The target is a DUF7426 family protein from Brachybacterium massiliense. Its binding site is mostly helical, with nonpolar patches bordered by polar and charged side chains.

Target sequence: MKDLSAFAADTLDINLGRGRKVSIDPPSAADGAKLAALVTLGAAVATNDVNDGVNAIAQNLLKDLDTEGLHRLAVGDAYDTMLEQGWPGKDVETVCTYATYYWTFGEDTADQILESREKGPRGKLRRRGRN

Starting minibinder, 84 residues: SQEERNERRAKIIKRLVKFLMNVAKGLGDKKVYDFLERLLNKLENSPPEDFEEVFEEFAEEGEKLNSAIVAFLFLFFEPVMVNV

A model of the two together, with the target as the first chain:
């Protein structure tokens, strides 16, 4: 048996504090392909490179998913862990969206997106309410 | 300029909403189509710098639809605001 463990992808480990920790495995090959397709779809729209074919691909990709199904592409079984531990819905949403950005755009972009939430209208409101 | 950047972002975001309306139409999802139409109308009547607040205004209603189309829109909105 060939040992390739040194080359295995690392988990994404998230700590929100107050005992809320979760370890997220890299997406399966199938789920990762769907995430990549979503990014490709978004990029095609952003560059105005859309047609009936792109629309049909989007319909097929999105027709059998709900919000939970979309989030599970990025976090897999960690979704169930967070629900079983009774995490607030907002915290589950935060982890799922961060993981999505992490797997599709990388850590730097994922961090920047969360940081922009803190500096935008939503972040200013939250900071002011705590003071 | 920040004004030029805001206009590019607004153009991309409105294009994405229009595209996803066509996806919802193709799937026969009238509730999602109608939600996106109201969102688009609000965006068309708002300056580009207000688009974050518009998305925040529509976020709760959007979450209640439990739709991957809507979830994808809100997920992709944030990278546009950061990277564009």
């Amino acid at each position: 048996m060939k040992d390739l463990s040194a080359f295995a992808a690392d988990t994404l480990d998230i700590n929100l504090g107050r005992g809320r920790k979760v370890s997220i495995d890299p997406p399966s090959a199938a789920d990762g392909a769907k995430l990549a397709a979503l990014v490709t779809l978004g990029a095609a729209v952003a560059t105005n490179d859309v047609n009936d074919g792109v629309n049909a691909i989007a319909q097929n990709l999105l027709k059998d998913l709900d919000t939970e199904g979309l989030h599970r592409l990025a976090v897999g079984d960690a979704y169930d862990t967070m629900l079983e531990q009774g995490w607030p819905g907002k915290d589950v949403e935060t982890v799922c969206t961060y993981a999505t950005y992490y797997w599709t755009f990388g850590e730097d972009t994922a961090d920047q997106i969360l940081e922009s939430r803190e500096k935008g209208p939503r972040g200013k409101l939250r900071r002011r309410g705590r003071n | 300029s920040q004004e030029e950047r805001n206009e590019r972002r607004a153009k991309i975001i409105k294009r994405l909403v229009k595209f996803l309306m066509n996806v919802a139409k193709g799937l026969g999802d009238k509730k999602v189509y109608d939600f996106l139409e109201r969102l688009l109308n609000k965006l068309e009547n708002s300056p580009p710098e207000d688009f974050e607040e518009v998305f925040e205004e529509f976020a709760e209603e959007g979450e209640k639809l439990n739709s991957a189309i809507v979830a994808f829109l809100f997920l992709f909105f944030e990278p546009v605001m950061v990277n564009v």

Binder helix 1 lies against the target from L41 to K63, helix 3 reaches target R122, and helix 4 runs past target L38, L62, Y101 and I113. Every structure and binding effect here is computed, not measured. Each design mutates the template, the best design so far. Residues are the binder's unless assigned to the target.

## Design 1: E56D

The E56D variant is predicted to bind as well as the template. The shorter aspartate keeps the negative charge and the salt bridge to target R122. The template stays.

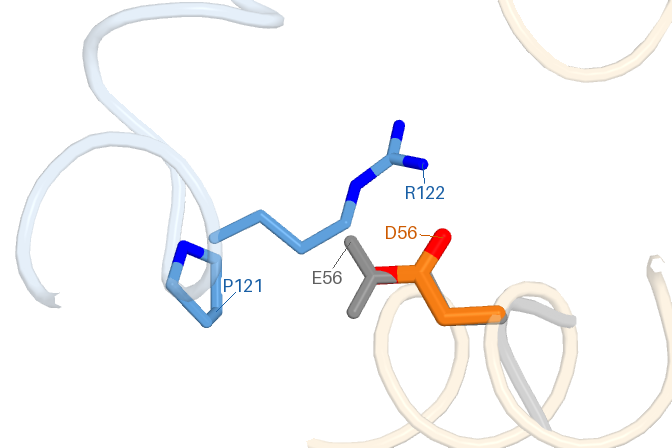
E56D beside target P121 and R122, with the old side chain gray, the new one orange and target residues blue. Each close-up shows one of several predicted models, with close polar atoms joined by dashes; a bond that most other predictions lack is treated as absent in the text.

## Design 2: A71R and F72D

With A71R and F72D, the binder's predicted hold loosens greatly. In the template, A71 grazes target T67 and L70, and F72 rests on target L38 and L41. The variant cannot be placed reliably. Charges probably suit this leucine-rich surface poorly, though either mutation could be responsible.

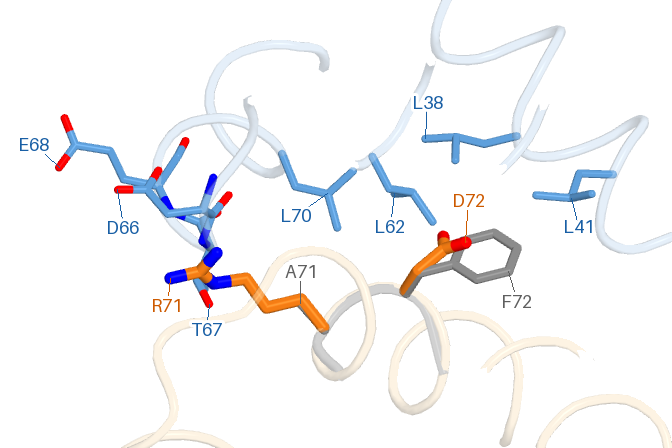
F72D and A71R, overlaid on the template's pose, near target L38, L41, T67 and L70.

## Design 3: L27Q and L75M

Placed in the template, L27Q and L75M shift predicted binding unfavorably. Q27 keeps target K63 but loses target Q59, and nearby F19 and V23 also shed contacts. M75 retains the backbone hydrogen bond to target Y101 while packing toward target L70 and T100. A looser helix 1 may explain the loss, but neither mutation is isolated.

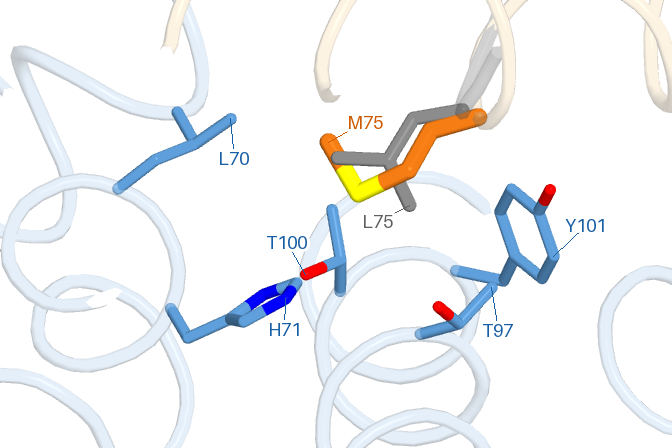
L75M among target L70, T97, T100 and Y101.

## Design 4: E56K and F72Y

The model suggests that E56K and F72Y leave affinity where it was. K56 gives up the salt bridge to target R122, while tyrosine's added hydroxyl lets Y72 hydrogen-bond to the target backbone at L38 and G42. A loss and a gain may cancel. Neither mutation is kept.

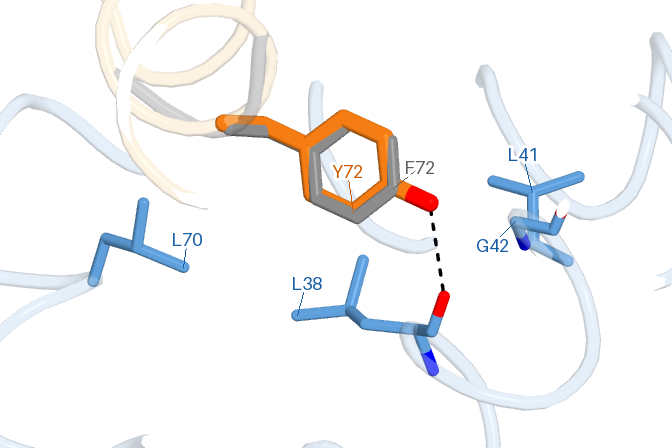
F72Y beside target L38, L41 and G42.

## Design 5: N83L

N83L is likely beneficial for modelled binding. Asparagine only skims target T109, whereas leucine settles against it, and E78 gains a hydrogen bond to target Y101. Threonine's methyl group plausibly suits a nonpolar partner at this end of helix 4. This design becomes the template.

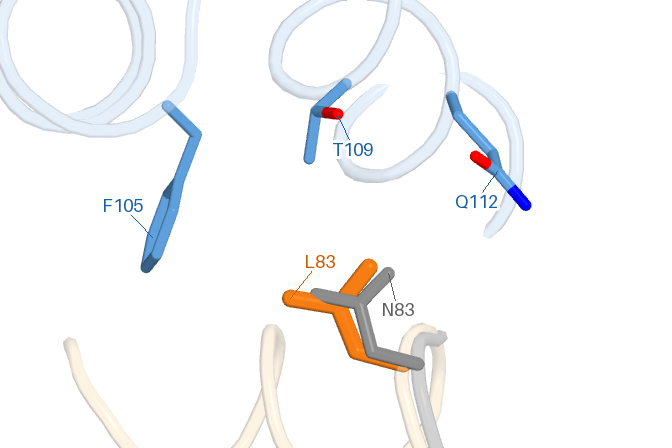
N83L near target F105, T109 and Q112.

## Design 6: R15F and F19Q

Judged against the template, R15F and F19Q confer greatly diminished predicted binding. F15 cannot make arginine's hydrogen bonds to target N48 and the target backbone at V45 and A46. Of the broad, largely nonpolar patch under F19, Q19 keeps only target V50. Both changes in helix 1 chemistry may contribute.

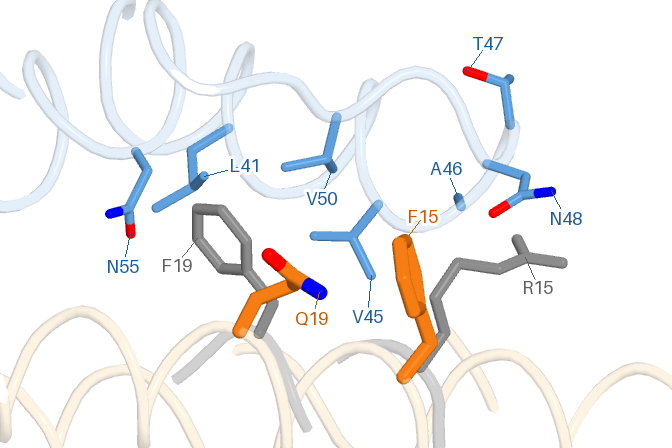
F19Q and R15F near target V45, A46, N48 and V50.

## Design 7: E7K and L83N

The variant with E7K and L83N is a worse predicted binder than the template. Position 7 makes no lasting contact either way. Restoring N83 undoes the packing on target T109, and E78 loses its hydrogen bond to target Y101. This mirrors design 5, so the reversion is the likely cause.

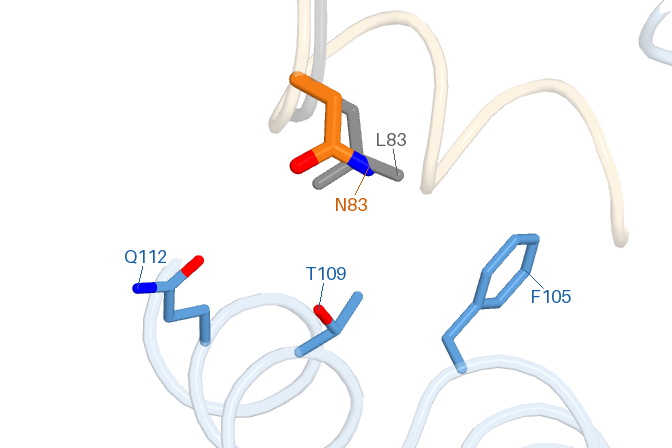
L83N near target F105, T109 and Q112.

## Design 8: L27S

With L27S, the modelled hold is essentially unchanged. The small serine leaves target Q59 and hardly reaches target K63, while F72 picks up target L62. Leucine's packing here appears dispensable, though the template retains it.

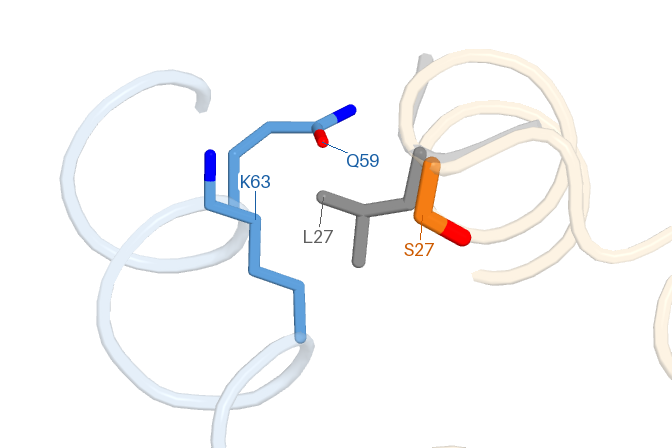
L27S beside target Q59 and K63.

## Design 9: F72Y and E78Y

Together, F72Y and E78Y shift predicted binding favorably. Y72 again hydrogen-bonds to the target backbone at L38 and G42. Y78 lies against target R117, giving up glutamate's salt bridge there and its hydrogen bond to target Y101. Aromatic rings often pack well against arginine, but the credit cannot be divided. Both mutations enter the template.

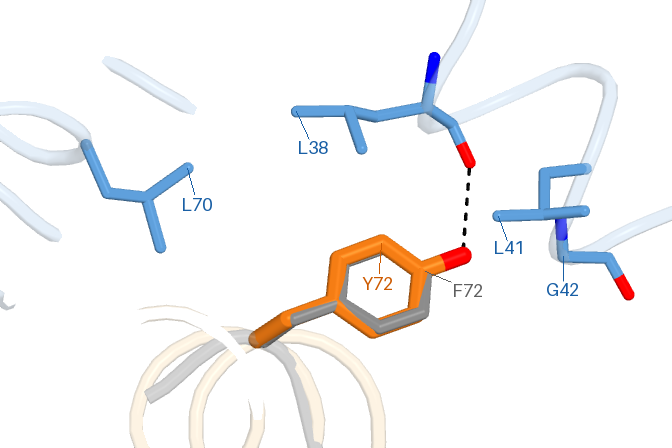
F72Y with target L38, L41, G42 and L70.

## Design 10: E52L and F76Y

The model suggests that E52L and F76Y leave affinity lower than before. Position 52 still touches target P121 and position 76 target V39, but E56 loses its salt bridge to target R122. An unpaired hydroxyl on Y76 could be costly, though the contacts do not settle the cause.

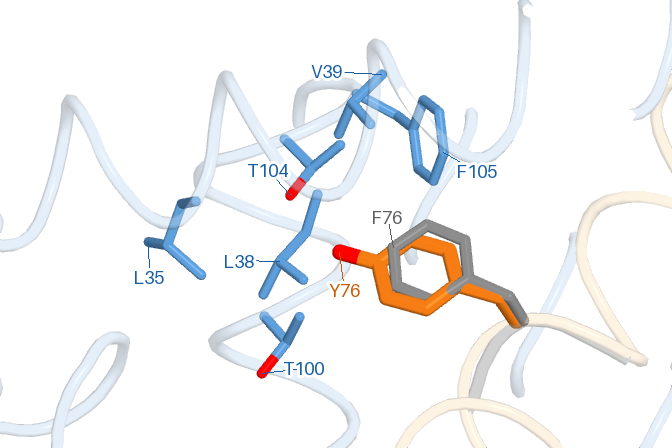
F76Y near target L38, V39 and F105.

## Design 11: Y72V and F76M

Y72V with F76M is likely neutral for modelled binding. V72 loses tyrosine's hydrogen bonds and meets target L70, while M76 trades target V39 for L38. Methionine may compensate by covering the surface tyrosine vacates. The template keeps both rings.

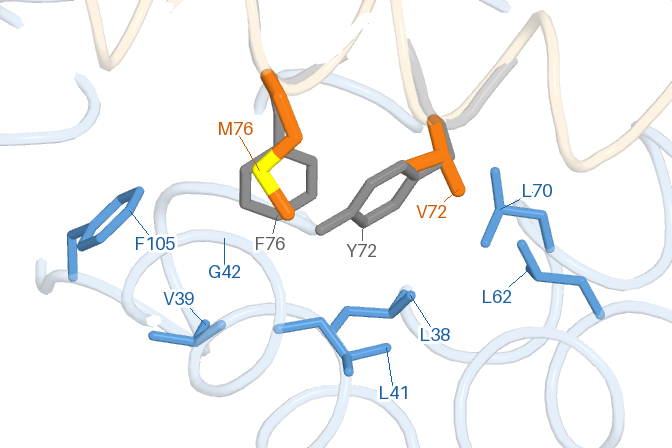
Y72V and F76M among target L38, V39, G42 and L70.

## Design 12: E56D

Judged against the current template, E56D confers no real change in predicted binding. This time aspartate loses the salt bridge to target R122 and most of glutamate's packing on target P121, R122 and L125. These contacts therefore seem to contribute little.

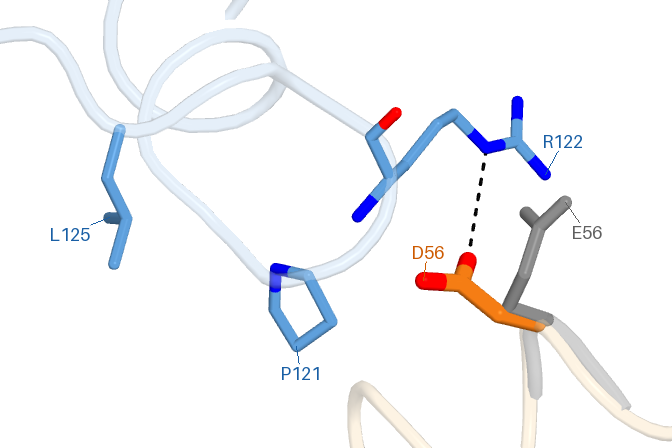
E56D near target P121, R122 and L125.

## Design 13: N22S

The N22S variant is computed to be as good a binder as the template. Serine turns a glancing contact with target N55 into a hydrogen bond, which perhaps only replaces one to water. It is not carried forward.

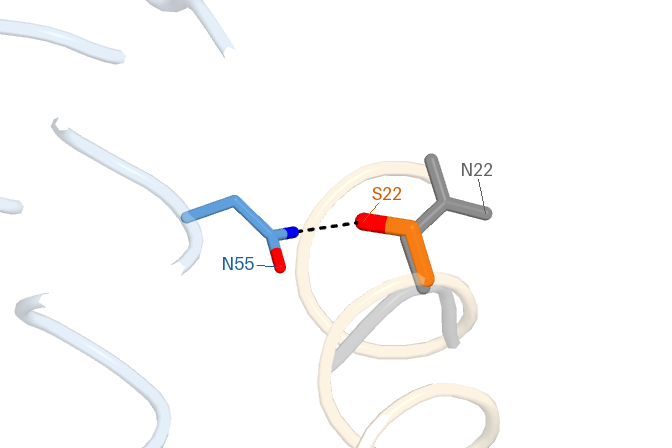
N22S beside target N55.

## Design 14: F19L and E56D

With F19L and E56D, the predicted hold stays about the same. L19 keeps only target L41 and N55 from the ring's broad footprint, and D56 again lacks the salt bridge. A smaller side chain seems tolerable at 19, perhaps because leucine is still nonpolar.

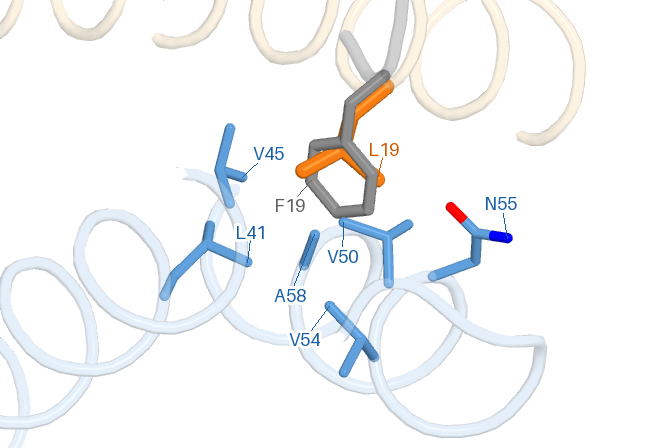
F19L among target L41, V45, V50 and N55.

## Design 15: E52R and L75M

Placed in the template, E52R and L75M leave predicted binding where it was. R52 reaches beyond target P121 to hydrogen-bond with the target backbone at S116 and R117, while E56 loses target R122 and L125. M75 reproduces leucine's contacts, as a similar nonpolar side chain might. Neither mutation is kept.

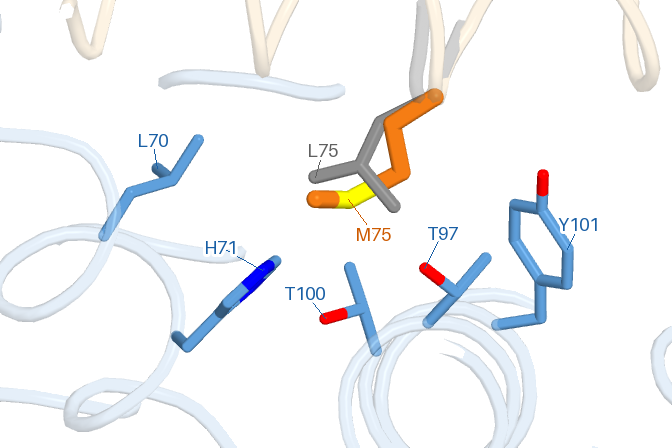
L75M with target L70, T97, T100 and Y101.

## Design 16: E52K and L83H

The model suggests that E52K and L83H lower affinity. K52 behaves much like R52, bonding to the target backbone at S116 while E56 loses the same contacts. H83 still touches target T109. Since similar helix 3 changes are tolerated in design 15, suspicion falls on the more polar histidine.

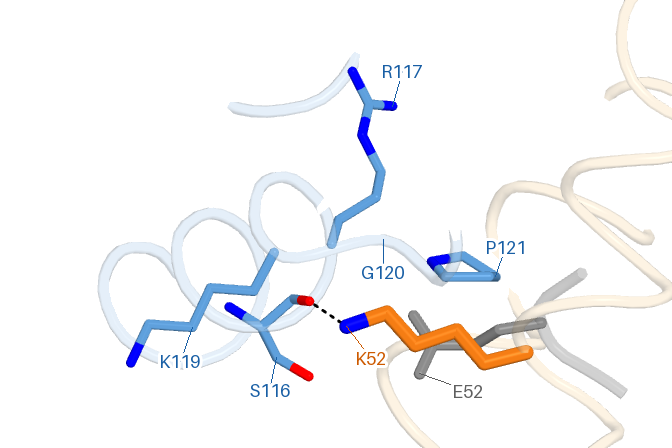
E52K near target S116, R117 and P121.

## Design 17: A68T

A68T is likely detrimental to modelled binding. Alanine sits against target L65 and D66. Threonine adds target L62 and hydrogen bonds to the target backbone from L65 to T67, while A71 loses target T67. The added contacts bring no net benefit, possibly because the branched side chain crowds this target loop.

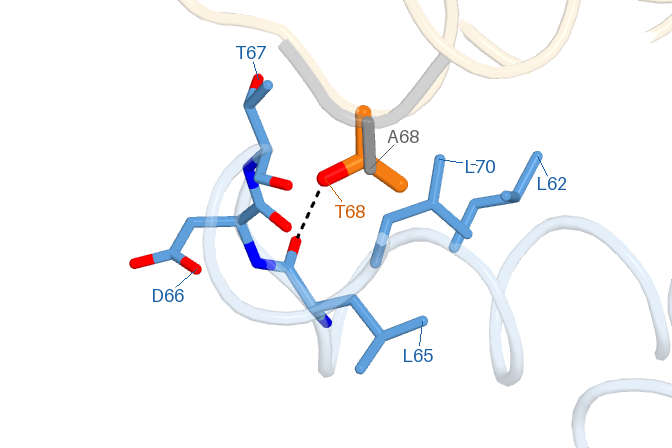
A68T against target L62, L65, D66 and T67.

## Design 18: F19I and A68L

Against the template, F19I and A68L confer much weaker predicted binding. I19 keeps only target V45 and V50. L68 extends to target L62 and L70, and neighboring S67 loses its backbone hydrogen bond to target T67. Crowding at 68 would agree with design 17, but isoleucine may share the blame.

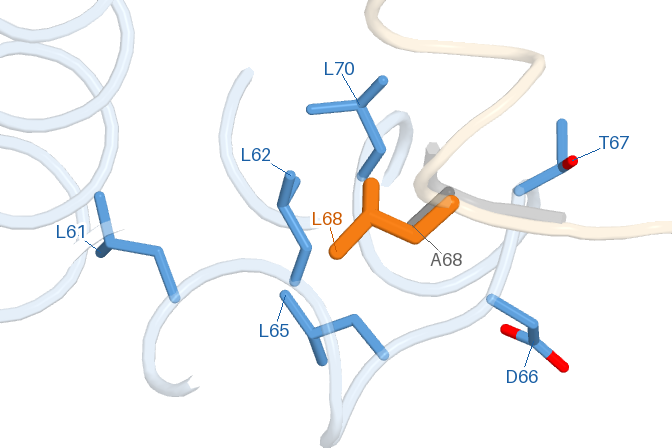
A68L among target L62, L65, D66 and L70.

## Design 19: A71L and P79A

The variant with A71L and P79A is a better predicted binder than the template. L71 reaches beyond alanine's partner, target T67, to target L70 and H71. A79 largely withdraws from target Y101, F105 and I113, but restores a backbone NH that proline lacks. Added nonpolar packing, a more regular helix 4, or both may explain the gain. Both mutations are kept.

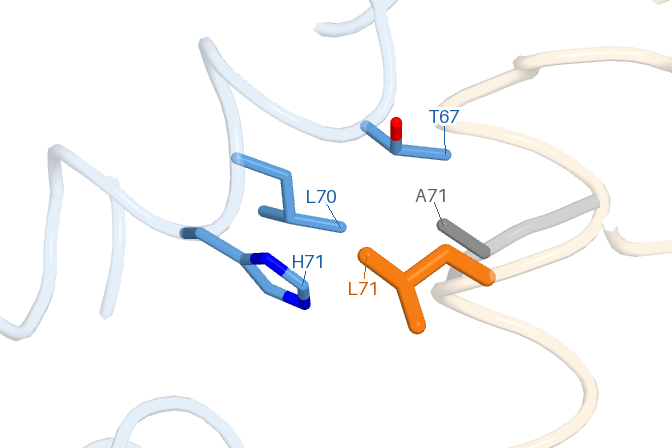
A71L beside target T67, L70 and H71.

## What the predictions favor

Design 19 is the best overall. It carries A71L, F72Y, E78Y, P79A and N83L, and is predicted to bind far better than the starting design, with a confidently modelled interface.

Final sequence: SQEERNERRAKIIKRLVKFLMNVAKGLGDKKVYDFLERLLNKLENSPPEDFEEVFEEFAEEGEKLNSAIVLYLFLFFYAVMVLV

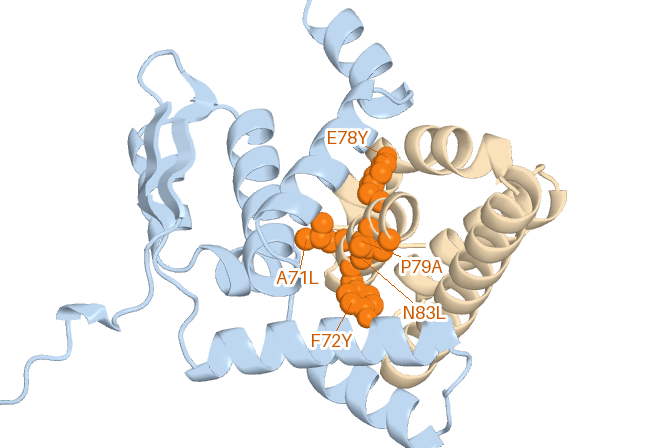
The final complex, with the target pale blue, the binder pale orange and side chains that differ from the start as orange spheres.

On helix 1, the predictions favor keeping R15, which hydrogen-bonds to the target backbone, and phenylalanine or leucine at 19. On helix 4, they favor a small alanine at 68, nonpolar residues at 75 and 76, and leucine at 83 against target F105 and T109. Y72 with Y78, and L71 with A79, are favored as pairs, although V72 with M76 is tolerated. Positions 22, 27 and 56 each accept a smaller polar residue.

The predictions argue against enlarging 68 or making 83 polar. From paired mutations, they also warn against charges at 71 and 72, R15F with F19Q, L27Q with L75M, and E52L with F76Y. Overall, this target appears to reward well-fitted nonpolar packing more reliably than extra hydrogen bonds or salt bridges.